The target is the chi subunit of DNA polymerase III, a HolC family protein from Francisellaceae: MKVSFRILNSNIDEELMNYITDFVVKGYSPEKRVAILADKTLAKHIDEKLWKDGEDIFIPHFCAINSTEYDKYPNVPVFITDNMFLVLDHDLLINITNLPVNIAKKAPKEIIEIVDQKENRLAVSRKKYVYYKQLGIQPKHEKG

The starting binder is a nanobody (VHH): EVQLVESGGGLVQAGGSLRLSCVASGIIFSEAVIAWYRQPPGNERDWVATIKGSSTYYADSVKGRFTVSRDNAKNTLYLQMNSLEPEDTATYYCWDMRGKIWGQGTLVTVSS

Predicted starting complex, target first:
């Protein structure tokens, strides 16, 4: 299981969302199941932005941020949620929440921790790094 | 209130064709992003096709066999399914992707 940190040079939420949606579009494969874990506000914005992207390819996606949606959602190559328990079966998990991914029972094949220059996200990223190291994982740092 | 009602499902032999309809109400249909999903027995709902404006998009498993179209005057989305295979057996749902509203579904059974 792989963990990497992607560190952005911006503290602007729109640039964070642009990075995430561009990353998802460029890496899209119908066989690859990708999850994005985000708080409700960011999840909604990412969902809306994926609708607006004018590309030659449409990416099927679903955003689950309430109890009805947690209980009943389609199988899609890109899944967006604030519920960490729904994202542990994916090939790739992109985490932009303030918590590390709890992998004690189940883990995705790869986790990408997205970090920008907002102070709380930087502080949390250091705690996330320690958490994964304590589990015996050697996280990689990659430029955004 | 948004409502979606699917129809046109039934039993067909492999190699056959069916046309599904999804009648929408309570939305500006010409601006809507509407999709077909299917749920095979005992499985999750899988994406089939989407119409967004004048653009159409398909899952690889149905490209060349299925065609989505819309009639804005009738607020109706169509799914033309050709060269049907037993693996296409599923309940087919219409889905308003932005409003997150599902239809009730229509069952398609493809026998070998």

The site on the target includes D47, W51 and E69 in helices, H61, F62 and C63 in a strand, and loop residues such as F58, P60, K72, P74 and N75. The nanobody meets it with both its CDR loops and its framework. Numbering runs sequentially along each chain and follows no antibody scheme.

All structures and outcomes here are computed, not measured, and real binding may differ. Each trial makes one mutation in the parent, meaning the best design so far.

Problem 1. Assume K52S is introduced in the binder's CDR2. Is binding to the target predicted to drop?

Solution. Yes, it is predicted to drop. The binder's K52 hydrogen bonds to the backbone of target W51, and with serine there the model cannot place the binder reliably. Serine may be too short to make that bond. The starting design remains the parent.

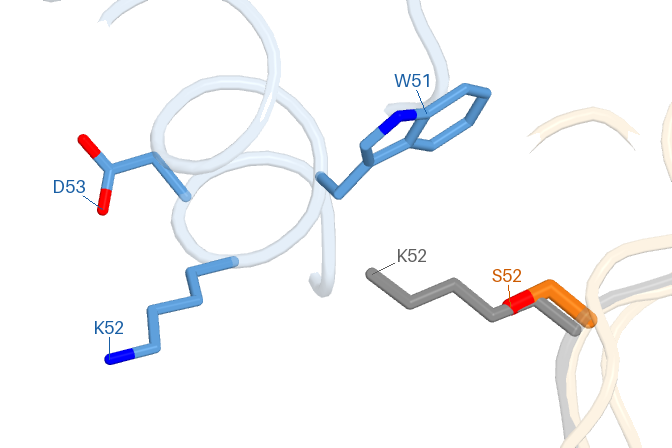
Binder mutation K52S near target W51, K52 and D53, with the old side chain gray, the new one orange and target residues blue. The close-ups each come from a single predicted structure, whose polar contacts are dashed; the discussion ignores those that don't recur across predictions.

Problem 2. Imagine a binder that differs from the parent only by M97K, in CDR3. How would its predicted affinity compare?

Solution. It is predicted to be much higher. Methionine lies against target W51 and F58. Lysine keeps the W51 contact, gives up F58 and forms a salt bridge with target E48. Binder W95 also gains contact with target W51, and binder W102 with target K72, while a few other contacts lapse, including a like-charge approach between binder D60 and target E31. Lysine plausibly suits this spot because its hydrocarbon stem can rest on tryptophan while its charge faces acidic residues. M97K is carried forward.

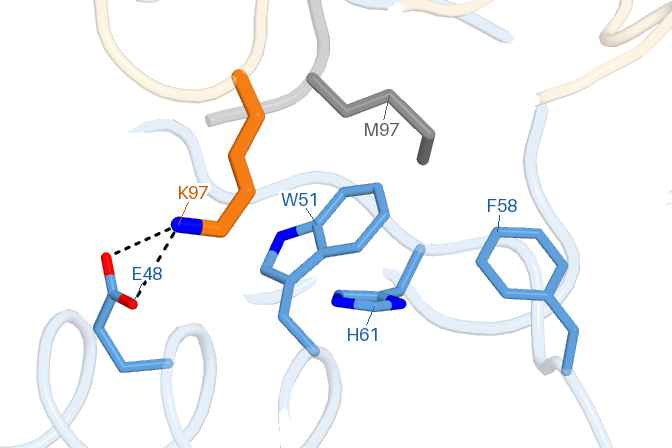
M97K with target E48, W51, F58 and H61.

Problem 3. Is the Y57L variant, changed in CDR2, predicted to be a poorer binder than the parent?

Solution. Yes, it is predicted to be far poorer. Binder Y57 rests against target F58, and the leucine variant finds no dependable binding position. Leucine is hydrophobic too, but may be a poor substitute for a flat aromatic ring. Y57 stays.

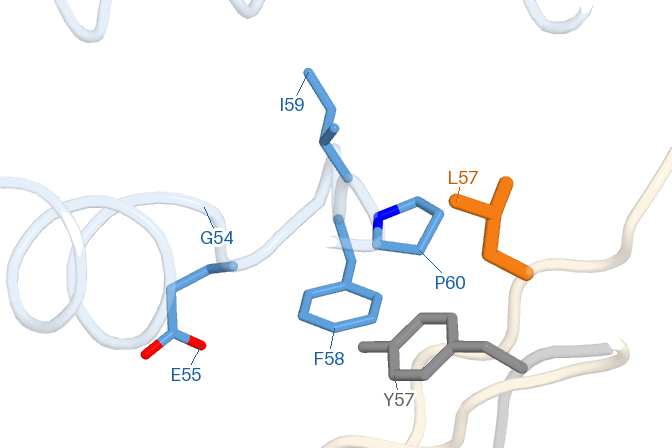
Y57L with target E55, F58, I59 and P60.

Problem 4. Is the K52I variant expected to keep, gain or lose binding?

Solution. It is likely to lose a great deal. The modelled complex becomes uncertain, and isoleucine has no side-chain donor for the backbone of target W51. With serine also disfavored, binder position 52 appears to need both reach and a polar tip. Lysine stays.

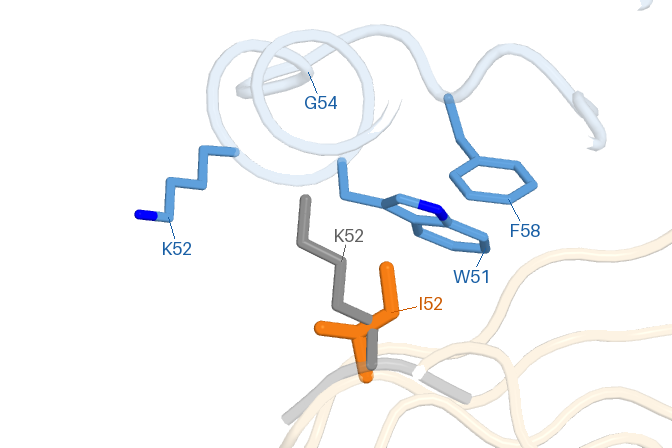
K52I, overlaid on the parent's pose, with target W51, K52, G54 and F58.

Problem 5. Is the W95F variant, changed in CDR3, predicted to bind more strongly than the parent?

Solution. No, it is predicted to bind much more weakly. Tryptophan touches both W51 and F62 of the target, whereas phenylalanine reaches only F62, and binder W102 loses target K72. Binder K97 picks up contacts with target D47 and H61, which do not make up the difference. The larger ring system probably matters because it spans two aromatic residues. W95 stays.

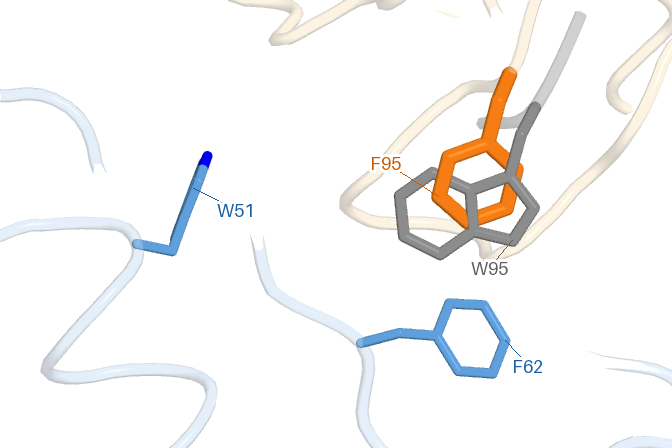
W95F with target W51 and F62.

Problem 6. What is the expected affinity change for Y57Q?

Solution. A large decrease is expected. With glutamine replacing the ring that meets target F58, the binder has no well-defined placement. Both an aliphatic and a polar replacement fare badly, suggesting that F58 favors an aromatic partner here. The parent is unchanged.

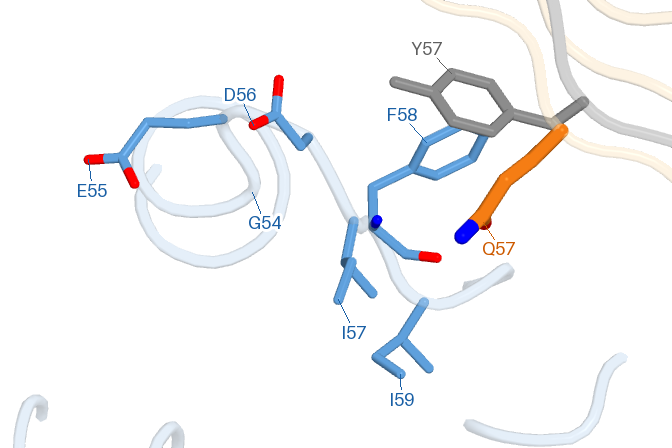
Y57Q with target E55, D56, I57 and F58.

Problem 7. Assume K100Y is introduced in CDR3. Is binding predicted to drop?

Solution. No, it is predicted to rise. Lysine forms a salt bridge with target E69 and a hydrogen bond to the backbone of target C63. Tyrosine gives up the salt bridge but keeps the backbone bond, lies against target F62, C63 and E69, and hydrogen bonds to target D47. Adding a broad ring while preserving hydrogen bonding seems to outweigh the lost charge. K100Y joins M97K in the parent.

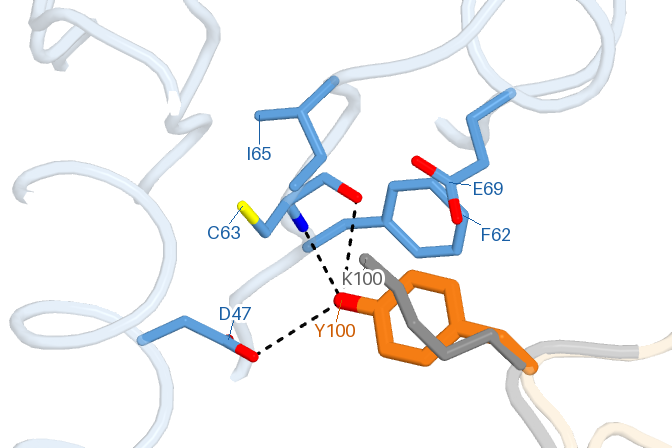
K100Y with target D47, F62, C63 and E69.

Problem 8. Imagine a binder that differs from the parent only by Y100W. How would its predicted affinity compare?

Solution. It is predicted to be much lower. Tryptophan retains only the contact with target E69, losing F62 and the hydrogen bonds to D47 and C63. Binder W95 also loses target W51, although binder T50 and K52 now touch it. The bulkier ring may not fit where tyrosine does. Y100 stays.

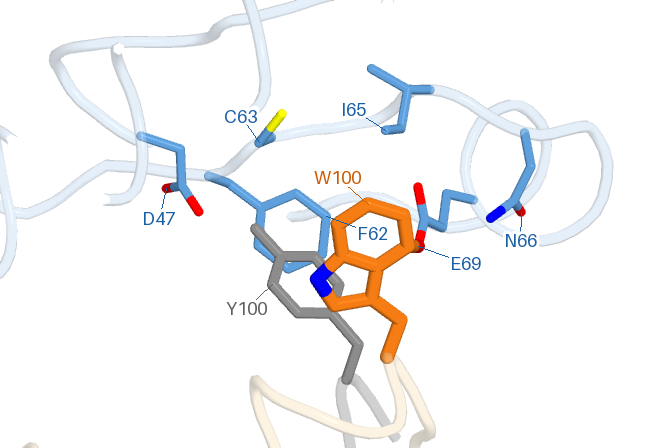
Y100W with target D47, F62, C63 and E69.

Problem 9. Is the K97I variant predicted to be a poorer binder than the parent?

Solution. Yes, it is predicted to be much poorer. Lysine touches target W51 and pairs with target E48, while the isoleucine variant cannot be positioned with confidence. A branched, uncharged side chain presumably supplies neither the reach nor the charge suited to this acidic stretch. K97 stays.

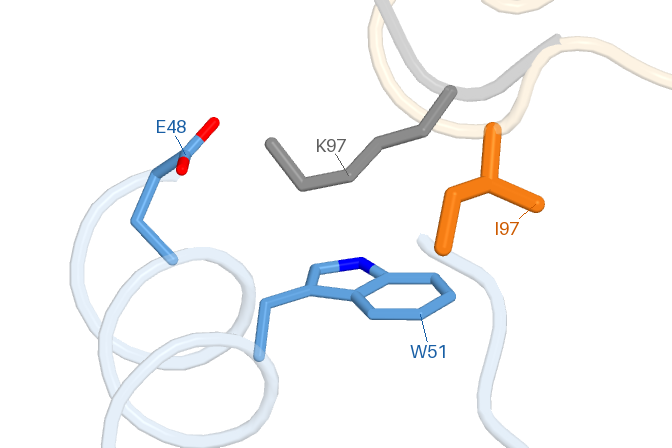
K97I, overlaid on the parent's pose, with target E48 and W51.

Problem 10. Now that the parent carries Y100, is W95F expected to keep, gain or lose binding?

Solution. It is again likely to lose heavily, and this time no reliable complex emerges. The added ring at binder position 100 apparently cannot cover for the tryptophan that bridges target W51 and F62. W95 stays.

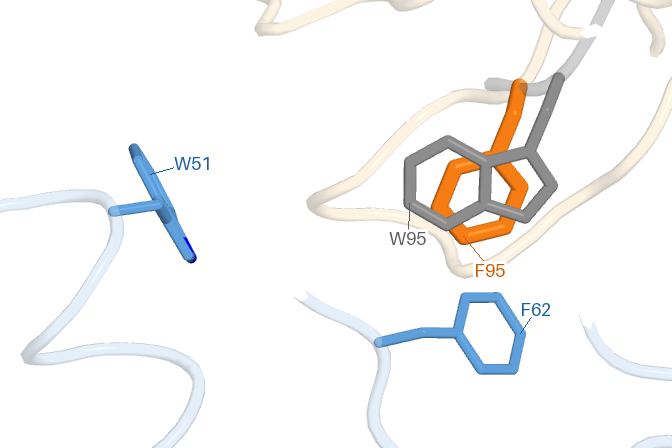
W95F in the parent carrying Y100, with target W51 and F62.

Problem 11. Is the Y100Q variant predicted to bind more strongly than the parent?

Solution. No, it is predicted to be about equivalent. Glutamine gives up tyrosine's ring contacts and the bond to target D47, and binder W102 loses touch with target F62. However, it keeps the hydrogen bond to the target's C63 backbone and adds one to target E69. Well-placed polar contacts can apparently stand in for the ring. With no clear gain, Y100 stays.

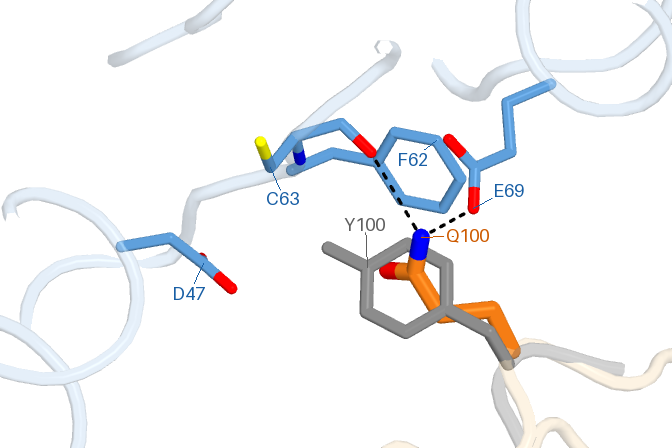
Y100Q with target D47, F62, C63 and E69.

Problem 12. What is the expected affinity change for Y100F?

Solution. A large decrease is expected. Removing just the hydroxyl leaves a ring that touches only target E69, without the F62 contact or the hydrogen bonds to D47 and C63. Lysine, tyrosine and glutamine all bond to the C63 backbone, whereas phenylalanine and tryptophan do not, so that bond probably matters more than aromaticity. The parent is unchanged.

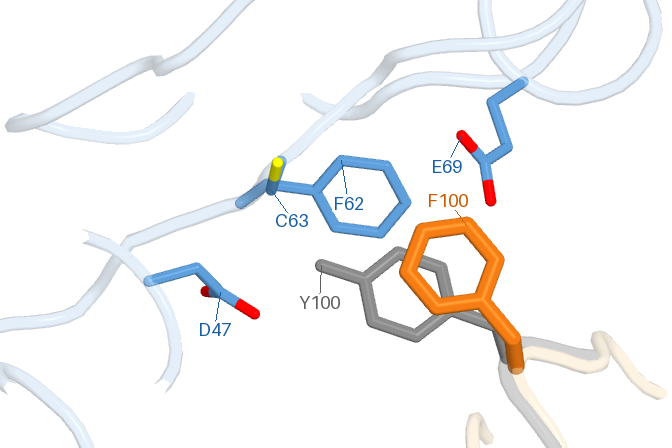
Y100F with target D47, F62, C63 and E69.

Problem 13. Assume K97M is introduced, restoring the starting residue. Is binding predicted to drop?

Solution. Yes, it is predicted to drop sharply. In place of lysine's contacts with target E48 and W51, the model gives no settled arrangement. Methionine is also long and flexible, so the comparison points to the charged tip as lysine's advantage. K97 stays.

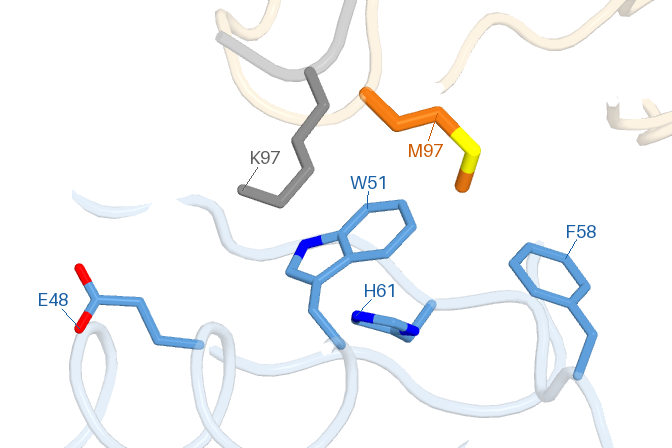
K97M with target E48, W51, F58 and H61.

Problem 14. Imagine a binder that differs from the parent only by T50F, in CDR2. How would its predicted affinity compare?

Solution. It is predicted to be far lower. Threonine touches target F58, and phenylalanine touches both F58 and W51, so the contacts alone do not explain the loss. One possibility is that a large ring crowds the middle of the interface. T50 stays.

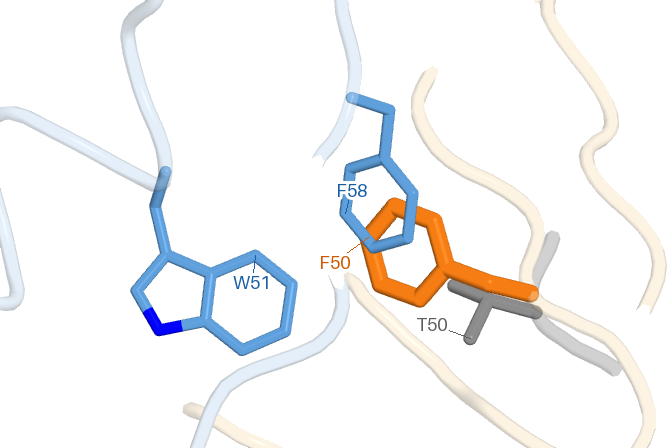
T50F with target W51 and F58.

Problem 15. Is the V33A variant, changed in CDR1, predicted to be a poorer binder than the parent?

Solution. No, it is predicted to bind about equally well. Alanine, like valine, touches target W51. Binder T50 and K52 gain contact with that ring as binder W95 loses it, perhaps an even trade. The salt bridge from binder K97 to target E48 also disappears, so that particular pairing seems dispensable. V33 stays.

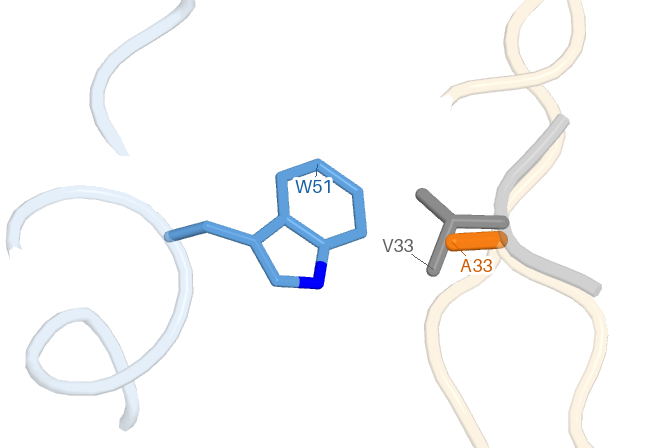
V33A with target W51.

Problem 16. Is the G99S variant, changed in CDR3, expected to keep, gain or lose binding?

Solution. It is likely to gain. Neither glycine nor serine makes steady contact with the target. Neighboring binder Y100 even loses its bond to target D47 and its close fit against C63, though it keeps the C63 backbone bond. The contacts therefore do not explain the gain, but serine is less flexible than glycine and might steady the loop. G99S is carried forward.

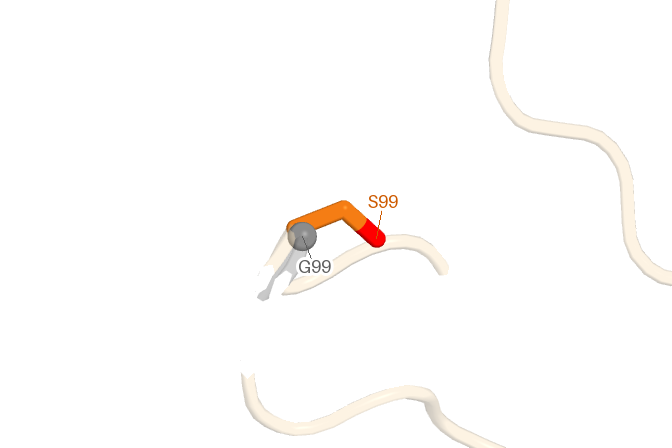
G99S, with no target residue near enough to be drawn.

Problem 17. Is the V33Y variant predicted to bind more strongly than the parent?

Solution. No, it is predicted to be weaker. Tyrosine still touches target W51, binder K52 joins it, and binder K97 and Y100 both bond to target D47. Binder W95 loses W51, but that also happens with alanine at no evident cost. The contacts give no clear reason, and tyrosine may simply be too bulky here. V33 stays.

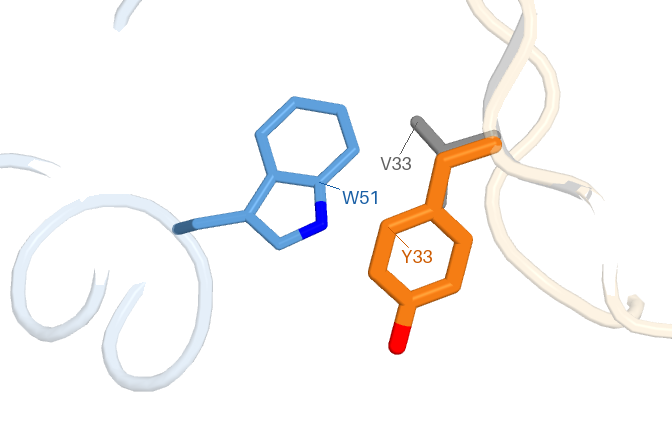
V33Y with target W51.

The best design overall is M97K/G99S/K100Y, which has a confidently modelled interface and is predicted to bind far better than the starting nanobody: EVQLVESGGGLVQAGGSLRLSCVASGIIFSEAVIAWYRQPPGNERDWVATIKGSSTYYADSVKGRFTVSRDNAKNTLYLQMNSLEPEDTATYYCWDKRSYIWGQGTLVTVSS

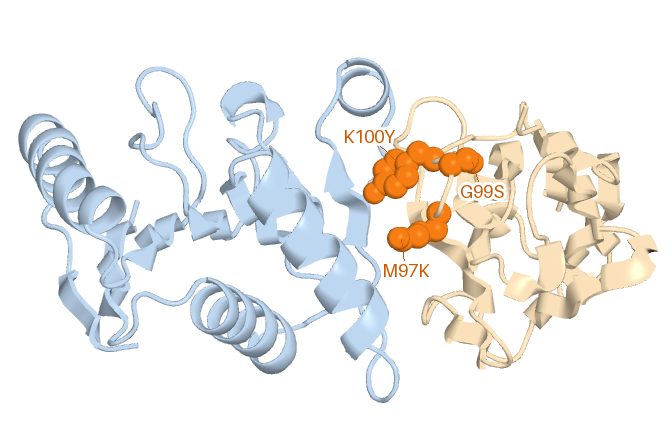
The whole final complex, with the target pale blue, the binder pale orange and side chains that differ from the start as orange spheres.

The predictions favor a binder that covers the target's aromatic W51, F58 and F62 and hydrogen bonds to the backbone at W51 and C63. On the binder, that means tryptophan at 95 to span W51 and F62, tyrosine at 57 against F58, and lysine at 52, which in the final model bonds to the W51 backbone and pairs with target E55. Position 97 favors lysine against W51, although no lasting salt bridge accounts for the preference. Position 100 favors tyrosine or glutamine bonded to the C63 backbone, and 99 favors serine over glycine. Binder framework residues 37, 44 to 47 and 102 complete the interface around target F58, P60, K72, P74 and N75, but their importance is untested.

The predictions disfavor bulky rings at binder positions 33 and 50, a smaller ring at 95, nonaromatic residues at 57, short or nonpolar ones at 52, hydrophobic ones at 97, and rings at 100 that miss the backbone bond.